The target is a DUF4410 domain-containing protein from Acidobacteriota.

Target sequence: MKRIPYSATLAFLLLSAHAAPARLHAQAAPPPAKKASAIQVLMIQSDEIKMPAEFQISIYENLIQQLEKQGGFQHVYREGDHNADGAADLVVLHSNVRGFKKGSEMARNVTTVSGKTSIDIHCQFTDRDGKSVLERDLNGKVQFFGGNLRATFDFAKKAAKLAHDNFAANSVS

Starting binder: MEKEFEKMSIEELKKEIEKLAKEVGIKGLQDYAARVAKGDNTAAYAAMVFLEMNAGDDPELQKLLEAYKALVKKLDEQQ

This is the structural model for those sequences.
């Protein structure tokens, strides 16, 4: 069979290895080529880490609000909303709680460090078929004055920014 | 109990859900019920999914879940 030339396969692999990775790391990376017009947000999963219901709901609703506020998606769908079935270019956000530390609000009012509330969440973005396209561990915290639920807002801002930066449509082609 | 909710209208279900959510005493669930009463029907999906994940064997949470299931079914029938 003459369909597999020796040098063409090896040369392609060597050129790709030497040129592409270094240049990509030296420059600001563009967002992924695939843009999403809509995002569906699945309910926060905390089966491995028990977390009070007020935190689970607050994370979820703050995430929805931040995705809507930052813009860039035509639609933000909650889990179970069948309107997502017809969306073109859908990305789906899966959030799994990996760590939760509830600090004392009283201790936080006395010291700046001993009352910290911290939430660690693994975010996985998939396409409609469940294929992972981006995964990131994010942390939300409150360290100074404020209620413990401020950690959920801190996470939501970071997660919405991540989604926006990687998937939201830009006006530039 | 499930059949009782199936006989209710959408507006009756929304009022029943507000009552049940108040009895449960979880603020986030009360907030969902209030949003649904004001016409934000997509909040009903979130409340139902949350309850499916978290109600366990709690009879008050299970009753609220069944009311939401009936509401979502009726809302889907309107579409």
């Amino acid at each position: 069979m003459k369909r597999i030339p020796y040098s063409a396969t090896l040369a392609f692999l060597l050129l790709s290895a030497h040129a592409a990775p270094a240049r990509l790391h030296a420059q600001a990376a563009p967002p992924p080529a695939k843009k999403a017009s809509a995002i569906q947000v699945l309910m926060i999963q905390s089966d491995e880490i028990k977390m009070p219901a007020e935190f689970q709901i607050s994370i979820y609703e703050n995430l929805i609000q931040q995705l809507e506020k930052q813009g860039g998606f035509q639609h933000v769908y909650r889990e179970g909303d069948h309107n997502a079935d017809g969306a073109a270019d859908l990305v789906v956000l899966h959030s799994n709680v990996r760590g939760f530390k509830k600090g004392s609000e009283m201790a936080r009012n006395v010291t700046t460090v001993s009352g910290k509330t911290s939430i660690d969440i693994h975010c996985q973005f998939t396409d409609r078929d469940g294929k992972s396209v981006l995964e990131r561990d994010l942390n939300g915290k409150v360290q100074f004055f404020g209620g413990n639920l401020r950690a959920t807002f801190d996470f939501a801002k970071k997660a919405a920014k991540l989604a926006h930066d990687n998937f939201a449509a830009n006006s530039v082609s | 109990m499930e059949k009782e909710f199936e006989k209710m209208s959408i507006e009756e279900l929304k009022k029943e859900i507000e009552k049940l959510a108040k009895e449960v005493g979880i603020k986030g669930l009360q907030d969902y019920a209030a949003r649904v009463a004001k016409g934000d029907n997509t909040a009903a999906y979130a409340a139902m999914v949350f309850l499916e994940m978290n109600a366990g064997d709690d009879p008050e949470l299970q009753k609220l879940l069944e009311a939401y299931k009936a509401l979502v079914k009726k809302l889907d029938e309107q579409q």

All structures and binding outcomes here are computed predictions, not experimental findings.

## Round 1: Asp40

Q: Binder loop residue Asp40 just grazes the target's Arg78. Would asparagine in its place make the binder better?

A: Probably not; it looks far worse, with no reliable predicted pose. Losing a negative charge near the arginine may matter, though so faint a contact hardly explains the drop.

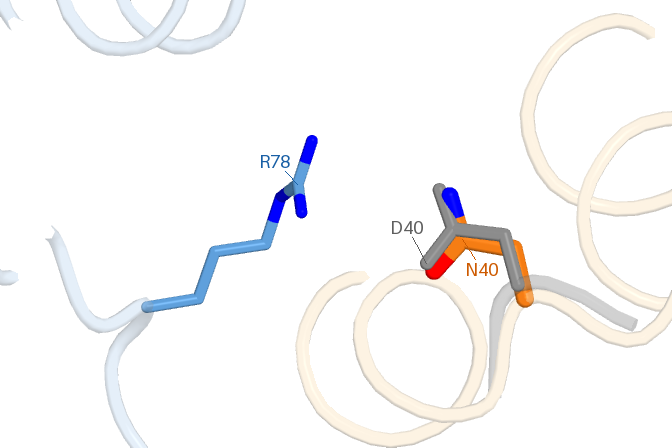
Asparagine in place of Asp40, overlaid on the earlier pose near target Arg78, with the old side chain gray, the new one orange and the target blue. The close-ups each come from a single predicted structure, whose polar contacts are dashed; the discussion ignores those that don't recur across predictions.

## Round 2: Phe50

Q: Phe50, in the binder's fourth helix, rests against target Ala53, Gln56 and Ile57. Would a variant with histidine here outcompete the working design, so far the starting binder?

A: No, it is predicted to lose badly, and no convincing complex emerges. A smaller, polar ring probably suits this largely nonpolar helical surface poorly.

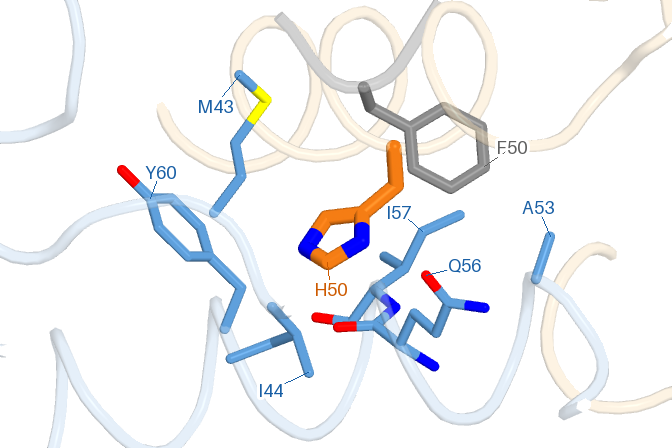
Histidine in place of Phe50, with target Ala53, Gln56, Ile57 and Tyr60.

## Round 3: Asn54

Q: One turn along, binder Asn54 hydrogen-bonds to target Gln56. Is binding worse or better with alanine in its place?

A: Much worse, by prediction, and the binder's placement becomes uncertain. A methyl group cannot make that bond, which may help anchor this end of the helix.

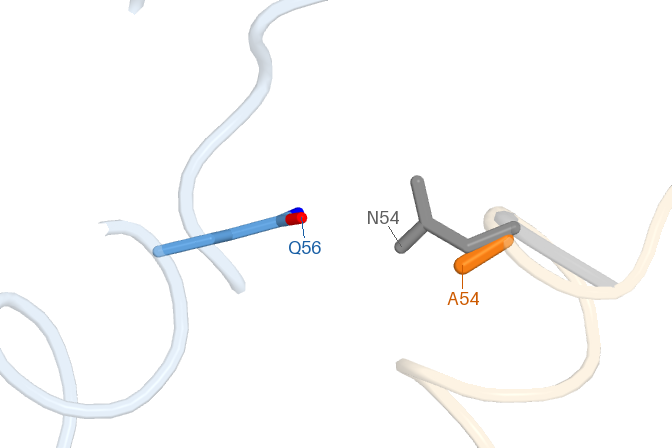
Alanine in place of Asn54, overlaid on the earlier pose beside target Gln56.

## Round 4: Tyr32

Q: Tyr32, in the binder's third helix, lies against target Ile57 and Glu61 and hydrogen-bonds to the latter. Is phenylalanine in its place predicted to be an improvement?

A: No, a large step backward, without a dependable pose. The ring remains but the hydroxyl goes, suggesting that the bond to Glu61 matters.

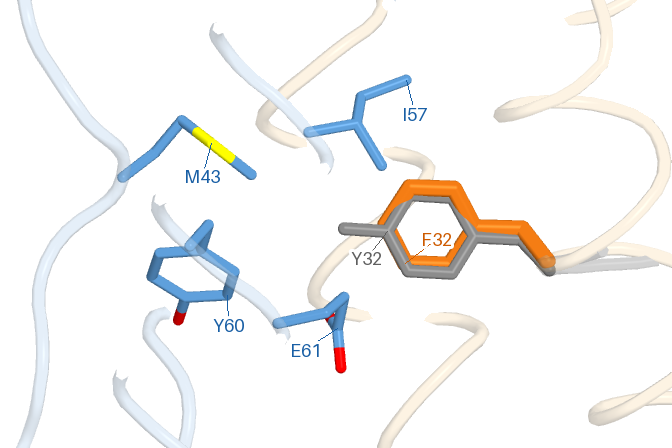
Phenylalanine in place of Tyr32, overlaid on the earlier pose near target Ile57 and Glu61.

## Round 5: Asp76

Q: Asp76, in the binder's fifth helix, only brushes target His82. Would asparagine in its place help?

A: Probably not; it looks far worse, and the model cannot dock it with confidence. The substitution removes a charge while keeping the shape, but this marginal contact leaves the loss unexplained.

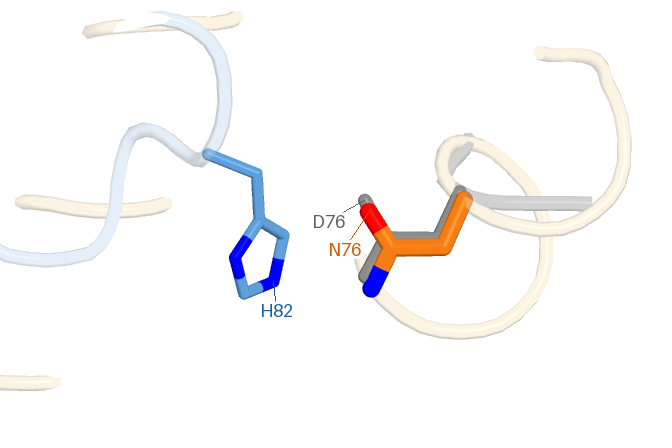
Asparagine in place of Asp76, overlaid on the earlier pose near target His82.

## Round 6: Met53

Q: Met53, in the binder's fourth helix, nestles against target Met43 and Gln45. Would a variant with phenylalanine here outcompete the working design?

A: No, it is expected to lose heavily, with no trustworthy pose. Flexible methionine can presumably mold itself to this target loop as a broad, rigid ring cannot.

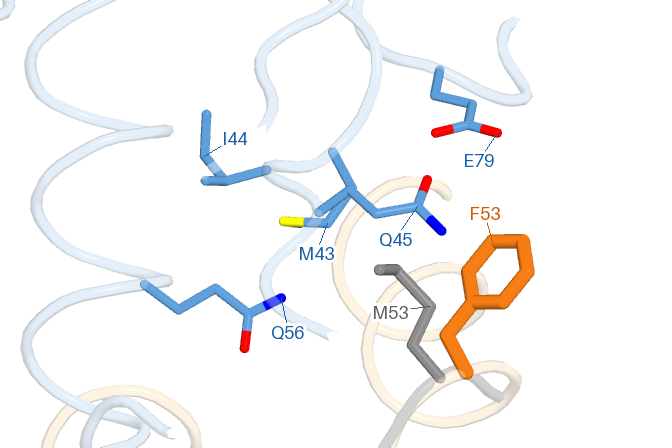
Phenylalanine in place of Met53, overlaid on the earlier pose near target Met43 and Gln45.

## Round 7: Tyr45

Q: Tyr45, also in the binder's fourth helix, covers the target loop at Gly80 and Asp81. Is binding worse or better with phenylalanine in its place?

A: Far worse in the prediction, which settles on no clear pose. The hydroxyl may suit this polar loop, but it makes no evident hydrogen bond to the target, so the reason is uncertain.

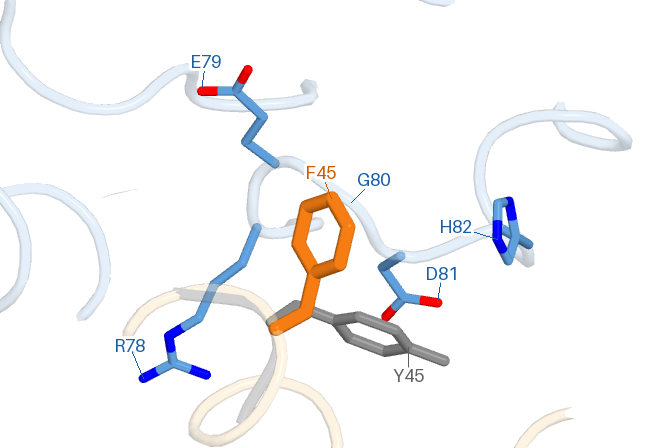
Phenylalanine in place of Tyr45, overlaid on the earlier pose near target Gly80 and Asp81.

## Round 8: Tyr45

Q: Is leucine in place of that same Tyr45, over target Gly80 and Asp81, predicted to be an improvement?

A: No, a long step backward, again without a reliable pose. Both replacements are wholly nonpolar, so hydrophobicity alone seems insufficient here.

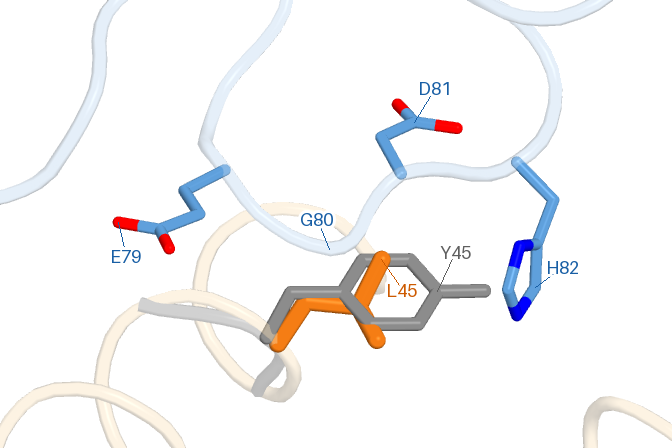
Leucine in place of Tyr45, overlaid on the earlier pose near target Gly80 and Asp81.

## Round 9: Ile26

Q: Binder loop residue Ile26 makes glancing contact with target Ala53. Would glycine in its place make the binder better?

A: Probably not; it looks much worse, and the predicted docking is doubtful. Little direct contact is at stake, so perhaps removing the side chain loosens the binder's own loop.

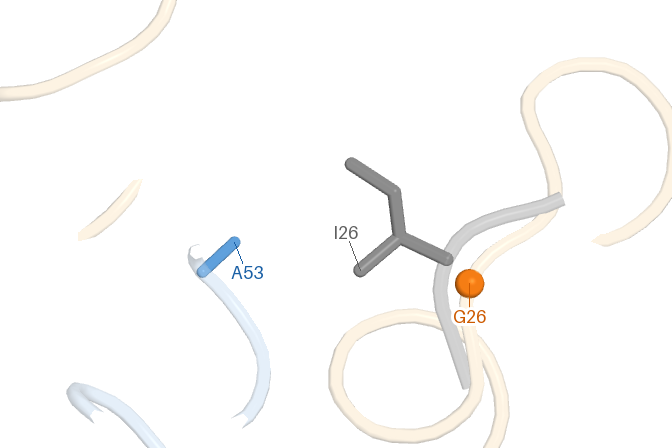
Glycine in place of Ile26, overlaid on the earlier pose near target Ala53.

## Round 10: Thr42

Q: Thr42, early in the binder's fourth helix, hydrogen-bonds to target Arg78. Would a variant with glycine here outcompete the working design?

A: Yes, it is predicted to win, and it becomes the working design. The hydrogen bond disappears, and Gly42 only skims Arg78. Extra room for the long arginine side chain may be worth more than that bond.

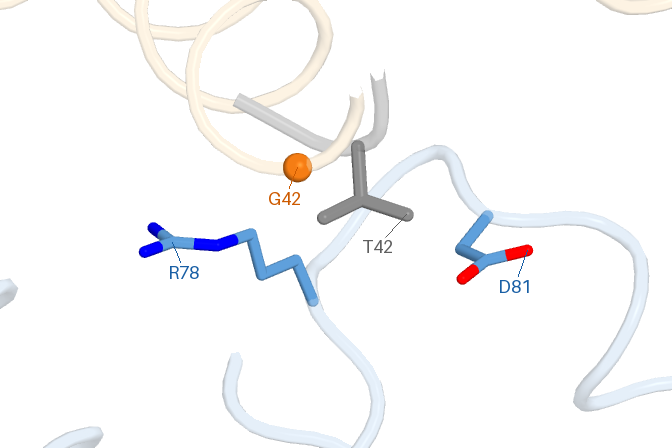
Glycine in place of Thr42, with target Arg78 and Asp81.

## Round 11: Gly28

Q: Gly28, in the binder's third helix, lightly touches target Ile57. Is binding worse or better with isoleucine in its place?

A: Predicted binding is far worse, with no credible pose. Although two isoleucines could pack together, there may be no room for a branched side chain.

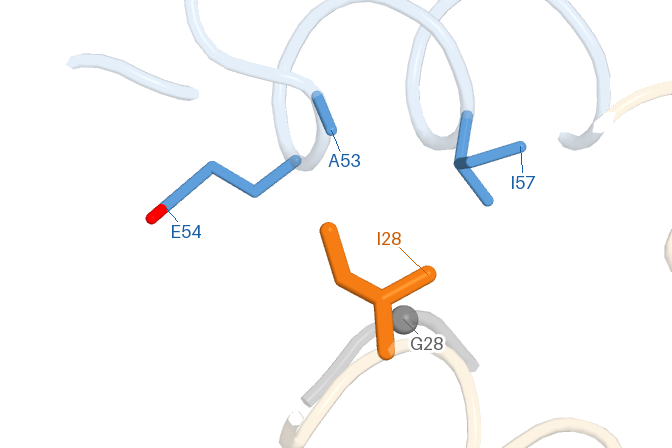
Isoleucine in place of Gly28, with target Ala53, Glu54 and Ile57.

## Round 12: Asp40

Q: With Gly42 present, binder Asp40 has no lasting contact with the target. Is asparagine in its place now predicted to be an improvement?

A: No, a large step backward. This time a pose holds, with Asn40 grazing target Arg78. Contacts explain little, but two losses suggest that the charge matters, through longer-range attraction or by steadying the binder's loop.

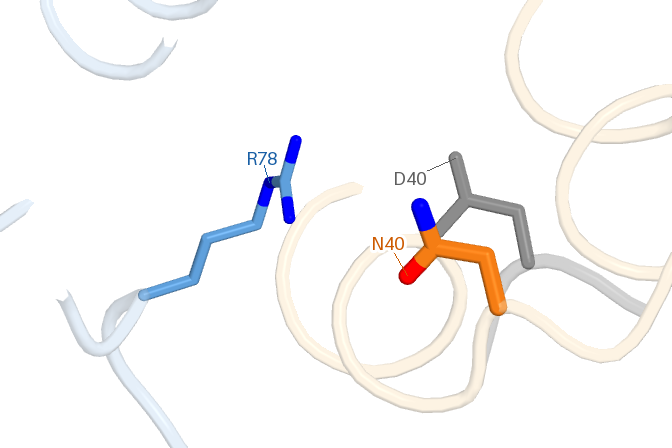
Asparagine in place of Asp40, with target Arg78.

## Round 13: Asn41

Q: Asn41, near the start of the binder's fourth helix, makes no consistent target contact. Would leucine in its place make the binder better?

A: Probably, yes; it is predicted to do better and joins Gly42 in the working design. Leu41 also stays clear of the target, so contacts cannot explain the gain. Leucine favors helices and may steady this one.

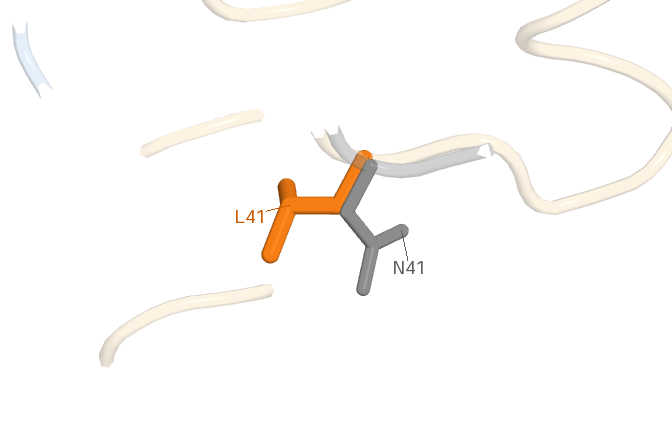
Leucine in place of Asn41, with no target residue close enough to draw.

## Round 14: Tyr32

Q: Binder Tyr32 still rests on target Ile57 and hydrogen-bonds to Glu61. Would a variant with glutamate here outcompete the working design?

A: No, it is predicted to lose by a wide margin, with no secure pose. Glutamate gives up the ring and probably repels Glu61. Like phenylalanine, it would not normally donate the hydrogen bond.

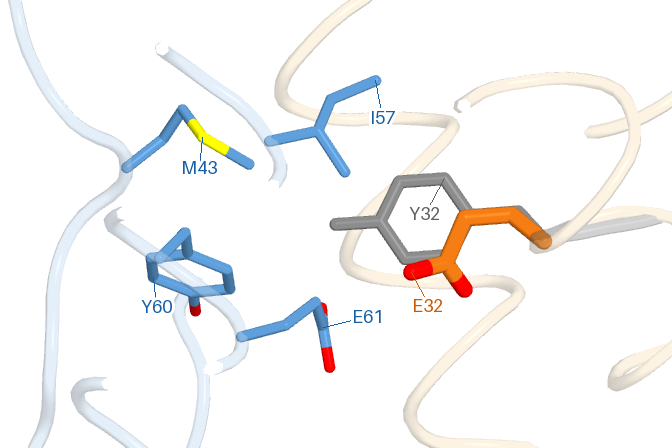
Glutamate in place of Tyr32, overlaid on the earlier pose near target Ile57 and Glu61.

## Round 15: Ala46

Q: Ala46, in the binder's fourth helix, sits against target Tyr60. Is binding worse or better with serine in its place?

A: Better, by prediction, and the substitution is carried forward. Ser46 keeps the Tyr60 contact and adds a hydrogen bond to target Arg78. Its small hydroxyl seems to give the arginine a partner without crowding the site.

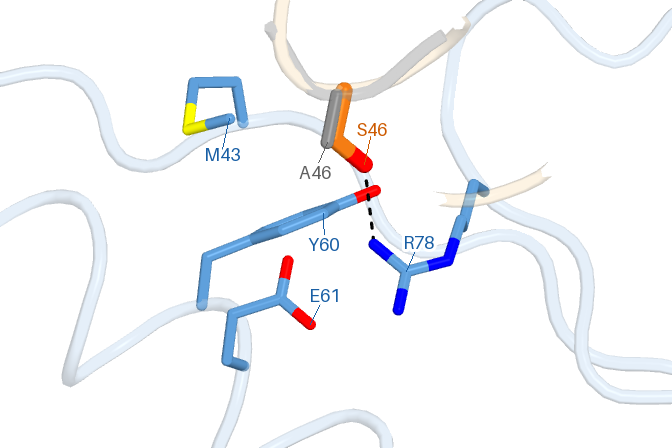
Serine in place of Ala46, with target Tyr60 and Arg78.

## Round 16: Ser46

Q: Binder Ser46 now engages both Tyr60 and Arg78 of the target. Is valine in its place predicted to be an improvement?

A: No, a major step backward, and the pose becomes unreliable. Valine cannot form the hydrogen bond, but neither could the tolerated alanine, so branched bulk is the likelier problem.

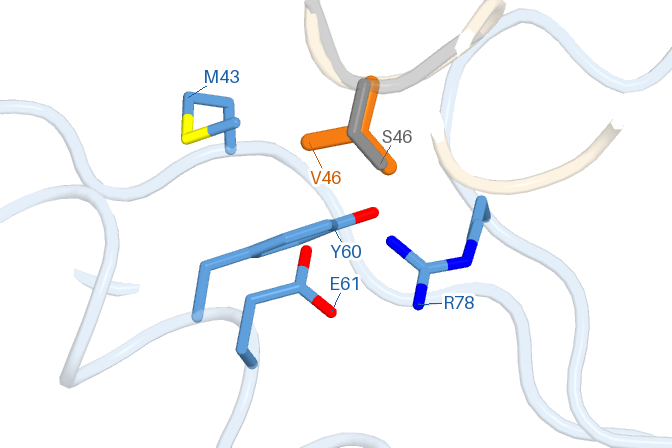
Valine in place of Ser46, overlaid on the earlier pose near target Tyr60 and Arg78.

## What the target wants

The best design carries leucine in place of Asn41, glycine in place of Thr42 and serine in place of Ala46. It is predicted to be far better than the start, with a confidently modelled interface.

Final binder: MEKEFEKMSIEELKKEIEKLAKEVGIKGLQDYAARVAKGDLGAAYSAMVFLEMNAGDDPELQKLLEAYKALVKKLDEQQ

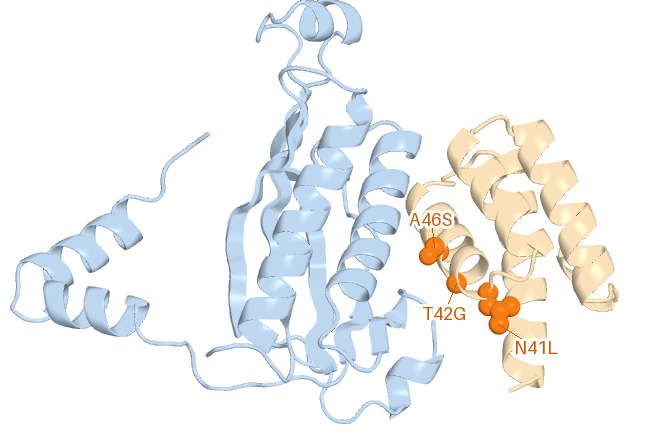
The final complex, with the target pale blue, the binder pale orange and the substituted side chains as orange spheres.

Against the target's helix, the predictions favor a nonpolar ring at binder position 50, a tyrosine at 32 that covers Ile57 and bonds to Glu61, and a hydrogen-bonding side chain at 54 for Gln56. Against the target's loops, they favor flexible methionine at 53 and tyrosine at 45. Binder Arg35 forms a salt bridge with target Glu61, though it lies near the like-charged Arg78, and binder Val49 contacts target Met43 and Glu79; neither binder residue was varied.

Near target Arg78, the predictions favor small binder residues, glycine at 42 and serine at 46, with leucine at 41 away from the interface. They argue against bulk at binder positions 28 and 46, removing either tyrosine's hydroxyl, trimming Ile26, and neutralizing Asp40 or Asp76, even though those last three residues touch the target faintly at most.